Substitutions in a nanobody designed against TnpV

The surface this nanobody covers on the TnpV protein of Thomasclavelia ramosa is mostly helical, with tyrosine, methionine and isoleucine side chains lying among arginines, and it extends to a loop near the end of the chain. Every structure and outcome here comes from computation, with no assay behind it.

Target sequence: MQRFITDERTGIQYELIGDYYYPCLTIEEPPTLSKYGRMRERYLREHREILYFNLLTSGKLYEHLVDIDTSACNMAEYLIKKKAIRQV

Starting nanobody: QVQLQESGGGLVQPGGSLRLSCAASGLTSSIDVMGWFRQAPGKEREFVAMIYVGDGGTDYADSVKGRFTISRDNGKNTVYLQMDSLKPEDTAVYYCAAGAIFDDDGNDIVLFLSWGQGTQVTVSS

Predicted structure:
Amino acid sequence: MQRFITDERTGIQYELIGDYYYPCLTIEEPPTLSKYGRMRERYLREHREILYFNLLTSGKLYEHLVDIDTSACNMAEYLIKKKAIRQV
Amino acid sequence: QVQLQESGGGLVQPGGSLRLSCAASGLTSSIDVMGWFRQAPGKEREFVAMIYVGDGGTDYADSVKGRFTISRDNGKNTVYLQMDSLKPEDTAVYYCAAGAIFDDDGNDIVLFLSWGQGTQVTVSS
């Protein structure tokens, strides 16, 4: 008898343990934000509360953080080579 | 993506005035600071002025203090650079830039992540 089965709709695998199938859950790590993404989230939370709330409740917060994190990382790598990162 | 469109450049006599405009569109929620940079032929791009979207604070390069004024429309992502008492050394391509602020352990830093195509300002008799 099959010890493992897969729900083809979800892709979740189940293992037979005793009389019941249990899901074999793999926790996929979310895409990792760099320090710029974390620094951006702190700034929003502390100084742009209305924007932060709107992004959070519309489900757009993570997308915002990833986009700006990627832009900042690319710029920081370029600017490190040119020593032009501006700090305020 | 943030798109920046400059306008208002041109040719002006020494001592004259120009007003530059920059309109931001796209993902403007990423904008906390708007500013102006300039690049003269054969020189590096240099900071001119910036304005914070939140509290309206401003900062200027020493070479333009007292002559240039940055301002912003309330509720809009449009900034202006009023340039008075223009000198031949102000001749450059002026770039609008939009920046985001990041909290680095209690210290805010600004990164200018988006840039316009530039508008030519020429001060010549």

Numbering runs sequentially along each chain and follows no antibody scheme. In the starting model, the binder's third binding loop, CDR3, supplies most of the contacts, while binder D32 in CDR1 and D59 in CDR2 pair with target arginines. Each round makes substitutions in the parent, meaning the best binder design so far, and is judged against it.

Is the variant with S29E, S30G, Y52H and F112D predicted to improve on the parent? No, it is a step backward. In the parent, CDR1 residue S30 rests against target I68, while binder S29 and F112 only graze the target and Y52 has no stable partner. The variant cannot be placed reliably, so no single substitution can be blamed.

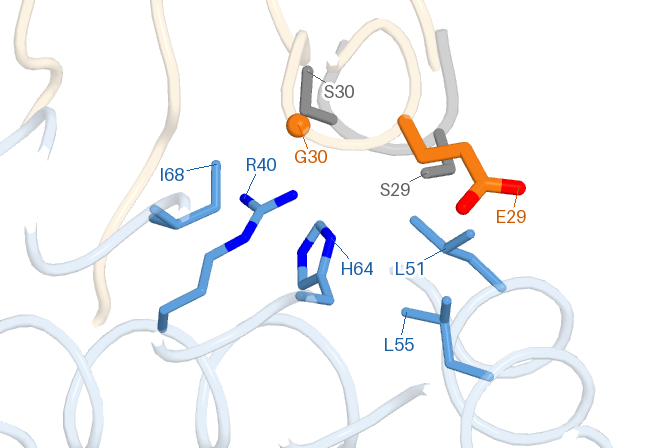
S29E and S30G near target R40, L51, H64 and I68, with old side chains gray, new ones orange and target residues blue. In every panel, a dashed line is a polar contact in that particular model; the discussion ignores those that don't recur across predictions.

Do F102R and V110P reduce predicted affinity? Yes, it seems to fall sharply. Of these CDR3 residues, F102 nestles among target Y36, M39, R40 and I68, while V110 just brushes target R86. No dependable complex emerges. Arginine plausibly suits that largely nonpolar site poorly, though proline could also distort the loop.

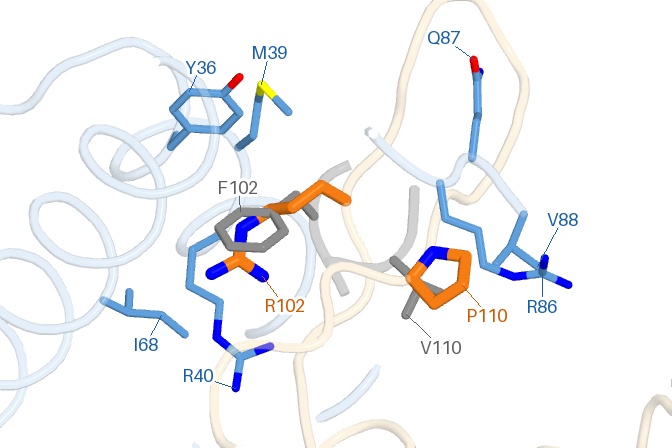
F102R and V110P, superimposed on the parent, with target Y36, M39, R40, I68 and R86.

Is F102Y alone expected to make binding tighter or looser? Much looser, with no trustworthy placement on the target. Tyrosine adds only a hydroxyl, which suggests that the site formed by target Y36, M39, R40 and I68 lacks either room or a hydrogen-bond partner for it.

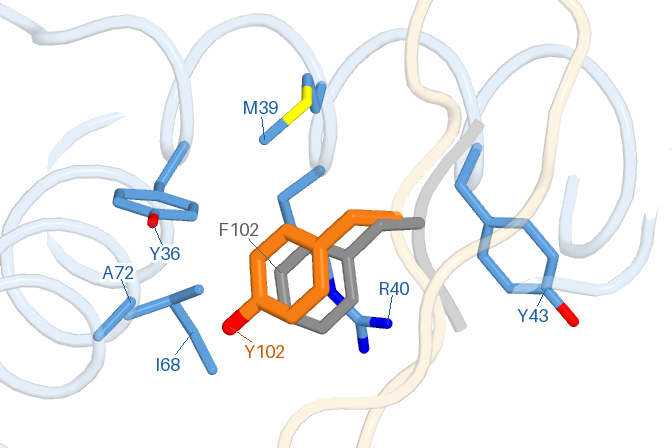
F102Y among target Y36, M39, R40 and I68.

Is S29Y together with F102Y a predicted improvement? No, it is a large step backward, and the binding geometry is again uncertain. Since F102Y does similar harm alone, this round says little about tyrosine at binder position 29.

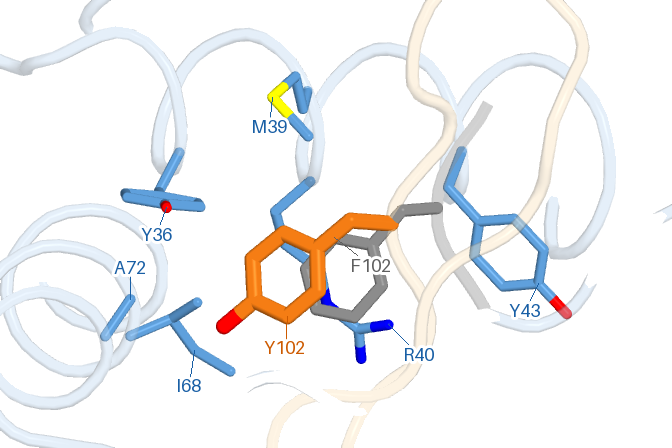
F102Y beside target Y36, M39, R40, Y43 and I68.

Do Y52F and F102L lower the computed affinity? No, it seems steady, and the parent stays. Binder L102 meets the same target residues as phenylalanine, and position 52 in CDR2 still has no stable partner. The binder shifts, gaining backbone hydrogen bonds from CDR1 to target R40 and R48, while its L111 and L113 lose touch with target Y36 and M75 respectively. Position 102 appears to need nonpolar bulk more than an aromatic ring.

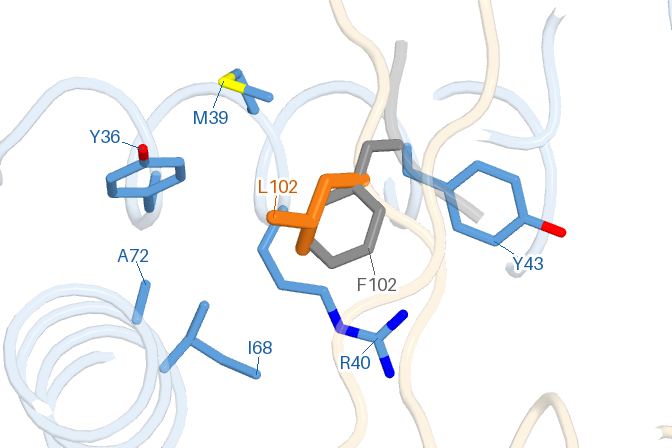
F102L among target Y36, M39, R40 and I68.

Is the S29F variant predicted to bind more tightly or more loosely? More tightly, and it becomes the parent. Serine scarcely reaches the target, whereas phenylalanine lies against target L51, L55 and H64. Covering this mostly hydrophobic patch probably outweighs the lost contact between binder L113 and target M75.

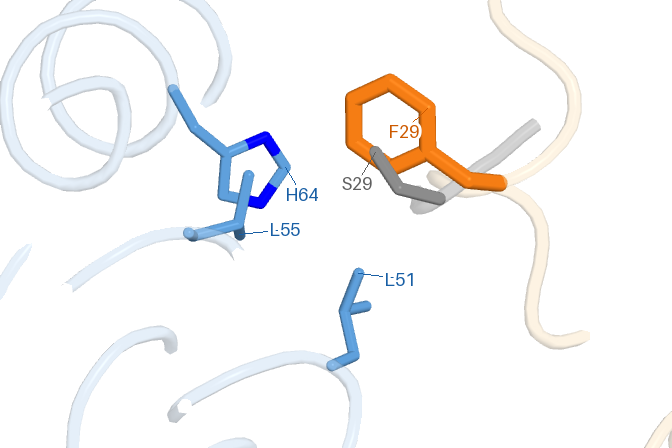
S29F with target L51, L55 and H64.

Are F102D and D108G expected to improve on the new parent? No, they set it far back, leaving no reliable complex. Aspartate puts a charge where phenylalanine sits among target Y36, M39, R40, I68 and A72, and glycine removes a side chain that leans on target Y43. Earlier rounds make F102D the likelier cause.

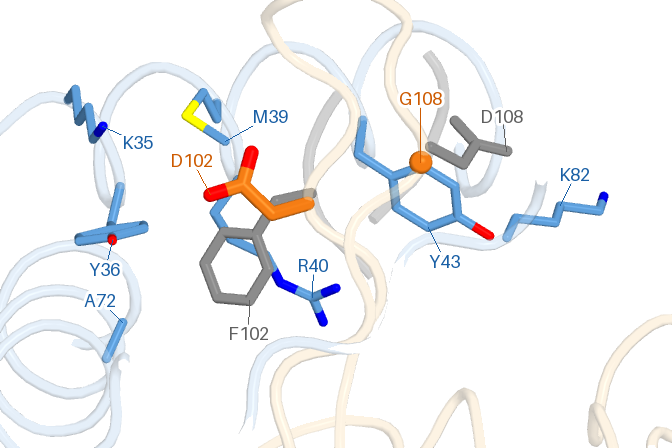
F102D and D108G, superimposed on the parent, with target Y36, M39, R40 and Y43.

Do I101G, D104L, D108R and L113Y reduce modelled affinity? Yes, it seems to decrease. In the parent's CDR3, I101 and D108 touch target Y43, D104 touches target M39, and L113 meets target I68 and S71. The variant's arrangement is too uncertain to show which change matters.

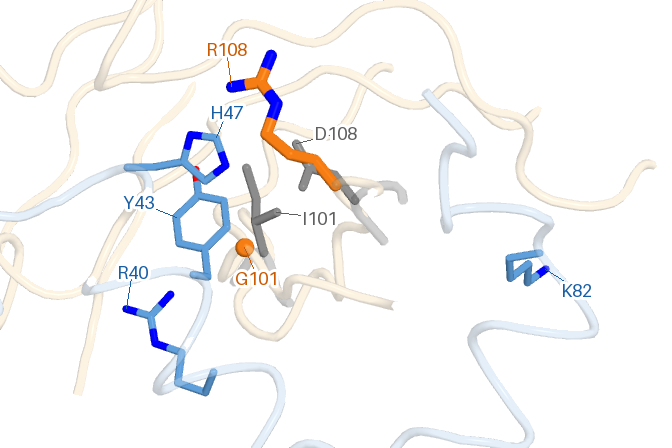
D108R and I101G near target R40, Y43, H47 and K82.

Does F29W make predicted binding tighter or looser? Neither, so phenylalanine stays. The binder shifts, but tryptophan covers the same target residues, L51, L55 and H64. The patch apparently accepts a larger ring without rewarding it.

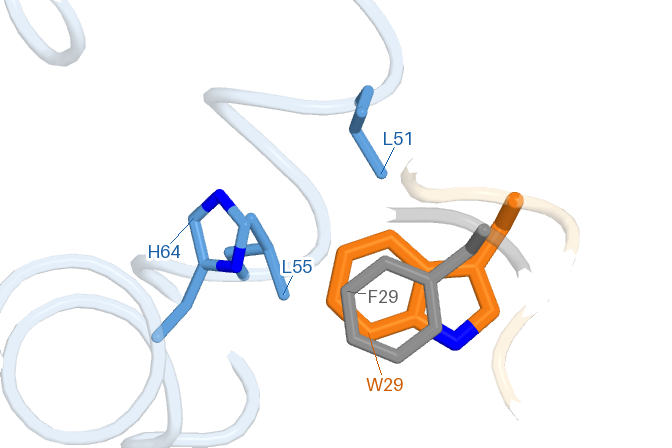
F29W with target L51, L55 and H64.

Is the variant with D103Y and F112L a predicted improvement? No, it is a large step backward, with no credible placement. In the parent, CDR3 residue D103 forms a salt bridge with target R42 and a main-chain hydrogen bond with target M39, while F112 only skims target M75. Losing the charge pair is a plausible cause, though neither substitution is tested alone.

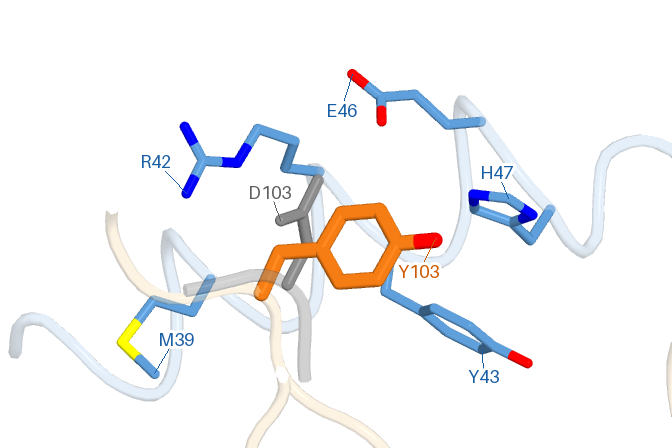
D103Y near target M39, R42, Y43 and E46.

Do A100Q and L113H lower predicted affinity? Yes, it seems to drop steeply. Both CDR3 residues lie against target I68 in the parent, and L113 also reaches target S71. The variant has no dependable fit, perhaps because polar groups sit poorly on this helix face or because glutamine crowds it.

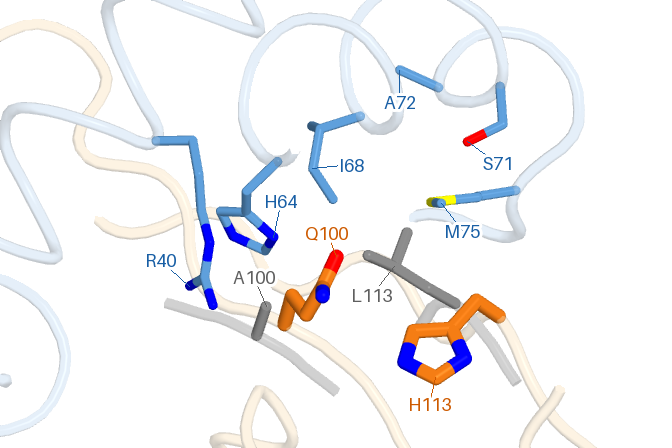
L113H and A100Q near target R40, I68, S71 and M75.

Is the L111H variant expected to bind more tightly or more loosely? More loosely. Leucine at this CDR3 position touches target Y36 and A72, but histidine keeps only Y36. The binder shifts and its M50 meets target I80, which seems too little to offset a more polar side chain at 111.

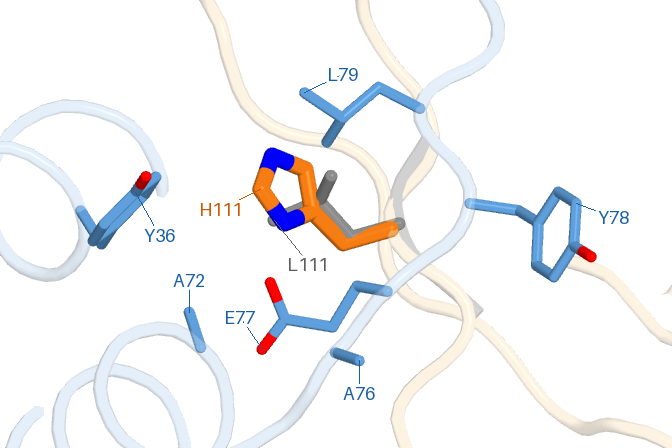
L111H with target Y36, A72 and L79.

Is F102R by itself predicted to be an improvement? No, it is a major setback, and the binder cannot be positioned with confidence. Arginine therefore does harm without V110P, probably because its charge would enter a mostly nonpolar site beside the like charge of target R40.

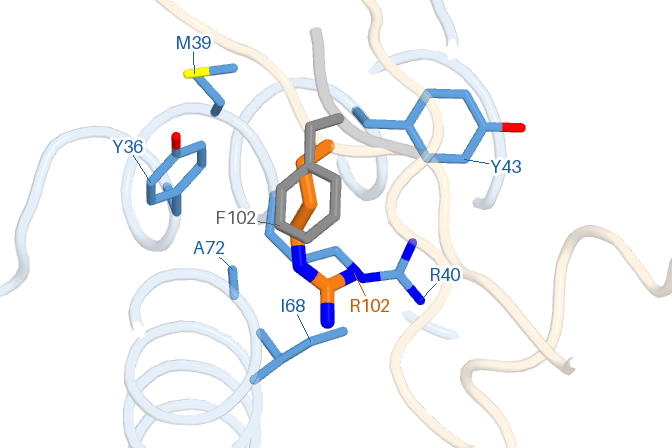
F102R, superimposed on the parent, with target Y36, M39, R40 and I68.

Do D104E and L111I reduce computed affinity? No, it seems to increase, and both are carried forward. The binder shifts, and its longer E104 keeps contact with target M39 while adding a salt bridge to target K81. Binder I111 retains target Y36 and trades target A72 for L79 and K81. The gain may come from the charge pair, the new nonpolar fit or both.

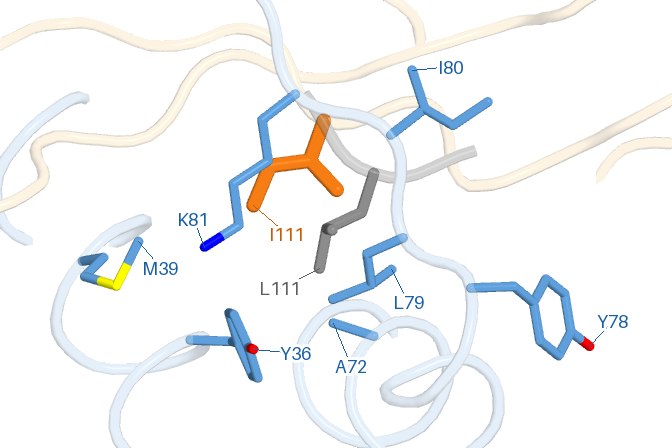
L111I with target Y36, A72, L79 and K81.

Do V33A, V53T, A100S and D108M make predicted binding tighter or looser? Tighter, and all four join the parent. Binder M108 exchanges contact with target Y43 for H47 and Q87, keeping a main-chain hydrogen bond with target A84. Binder positions 33 and 53 have no stable partners before or after, and 100 still only grazes target R40 and I68. The contacts point toward methionine, but its effect is not isolated.

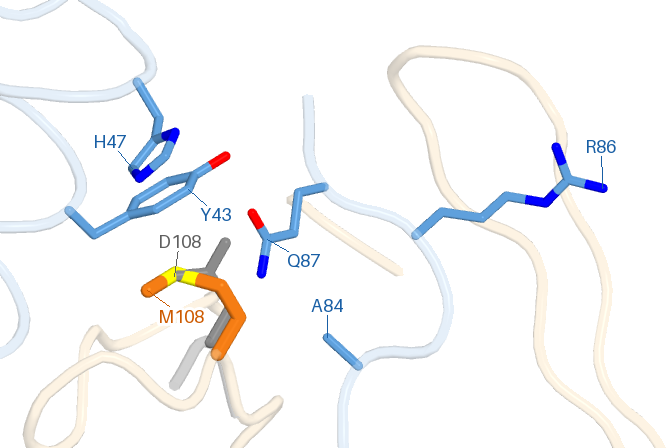
D108M with target Y43, H47, A84 and Q87.

Are I111T and L113H expected to improve on this parent? No, they are a large step backward. Binder T111 loses target L79 and K81 and hardly reaches Y36, while H113 keeps target I68 and S71 but loses A72 and M75. Both replace hydrophobic side chains with polar ones, which likely leaves this surface poorly covered.

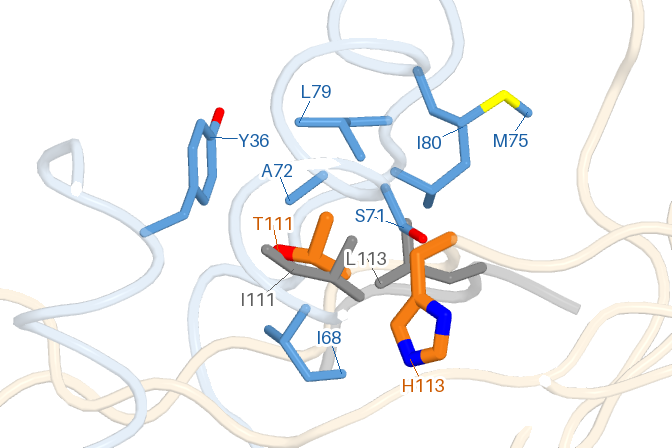
L113H and I111T near target Y36, I68, A72, M75 and L79.

Does D32Y reduce predicted affinity? Yes, it seems to fall greatly, and no reliable complex remains. Aspartate at this CDR1 position forms salt bridges with target R40 and R48. Neutral, bulky tyrosine cannot replace them, which probably explains the loss.

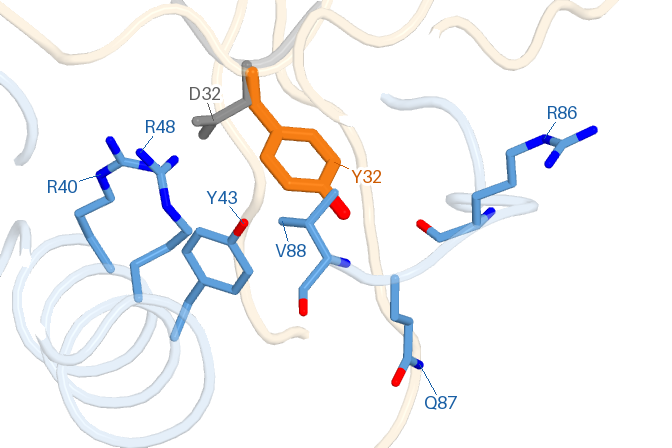
D32Y, superimposed on the parent, with target R40, Y43 and R48.

The best design overall carries S29F, V33A, V53T, A100S, D104E, D108M and L111I. It is predicted to bind far better than the starting nanobody, and its interface is modelled with confidence.

Final nanobody: QVQLQESGGGLVQPGGSLRLSCAASGLTFSIDAMGWFRQAPGKEREFVAMIYTGDGGTDYADSVKGRFTISRDNGKNTVYLQMDSLKPEDTAVYYCAAGSIFDEDGNMIVIFLSWGQGTQVTVSS

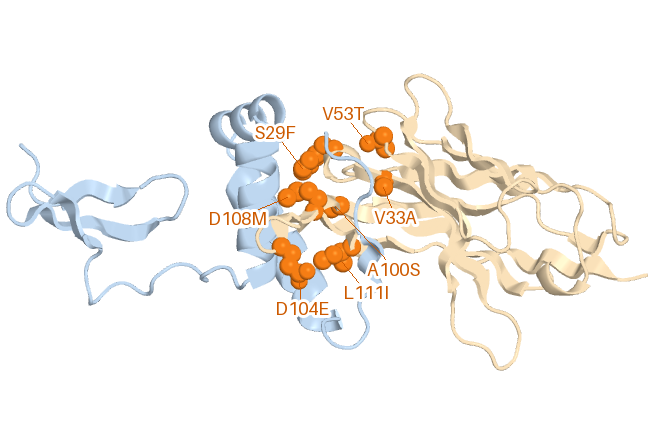
The whole final complex, with the target pale blue, the binder pale orange and side chains that differ from the start as orange spheres.

Against this target, the predictions favor hydrophobic contacts bordered by acidic side chains. They favor phenylalanine at binder position 102, with leucine apparently tolerated, and phenylalanine or tryptophan at 29 to cover target L51, L55 and H64. The best combination also has isoleucine at 111, leucine at 113 and methionine at 108, and the main chain of binder residues 108, 110 and 112 pairs with that of target A84, K82 and I80.

The favored charge pairs join binder D32 to target R40 and R48, binder D103 to target R42, and binder E104 to target K81, though only position 32 is tested alone. The predictions argue against polar or charged side chains at 102, polar ones at 111, and tyrosine in place of D32. With less certainty, because other substitutions accompany them, they also disfavor polar side chains at 113 and the loss of the acid at 103.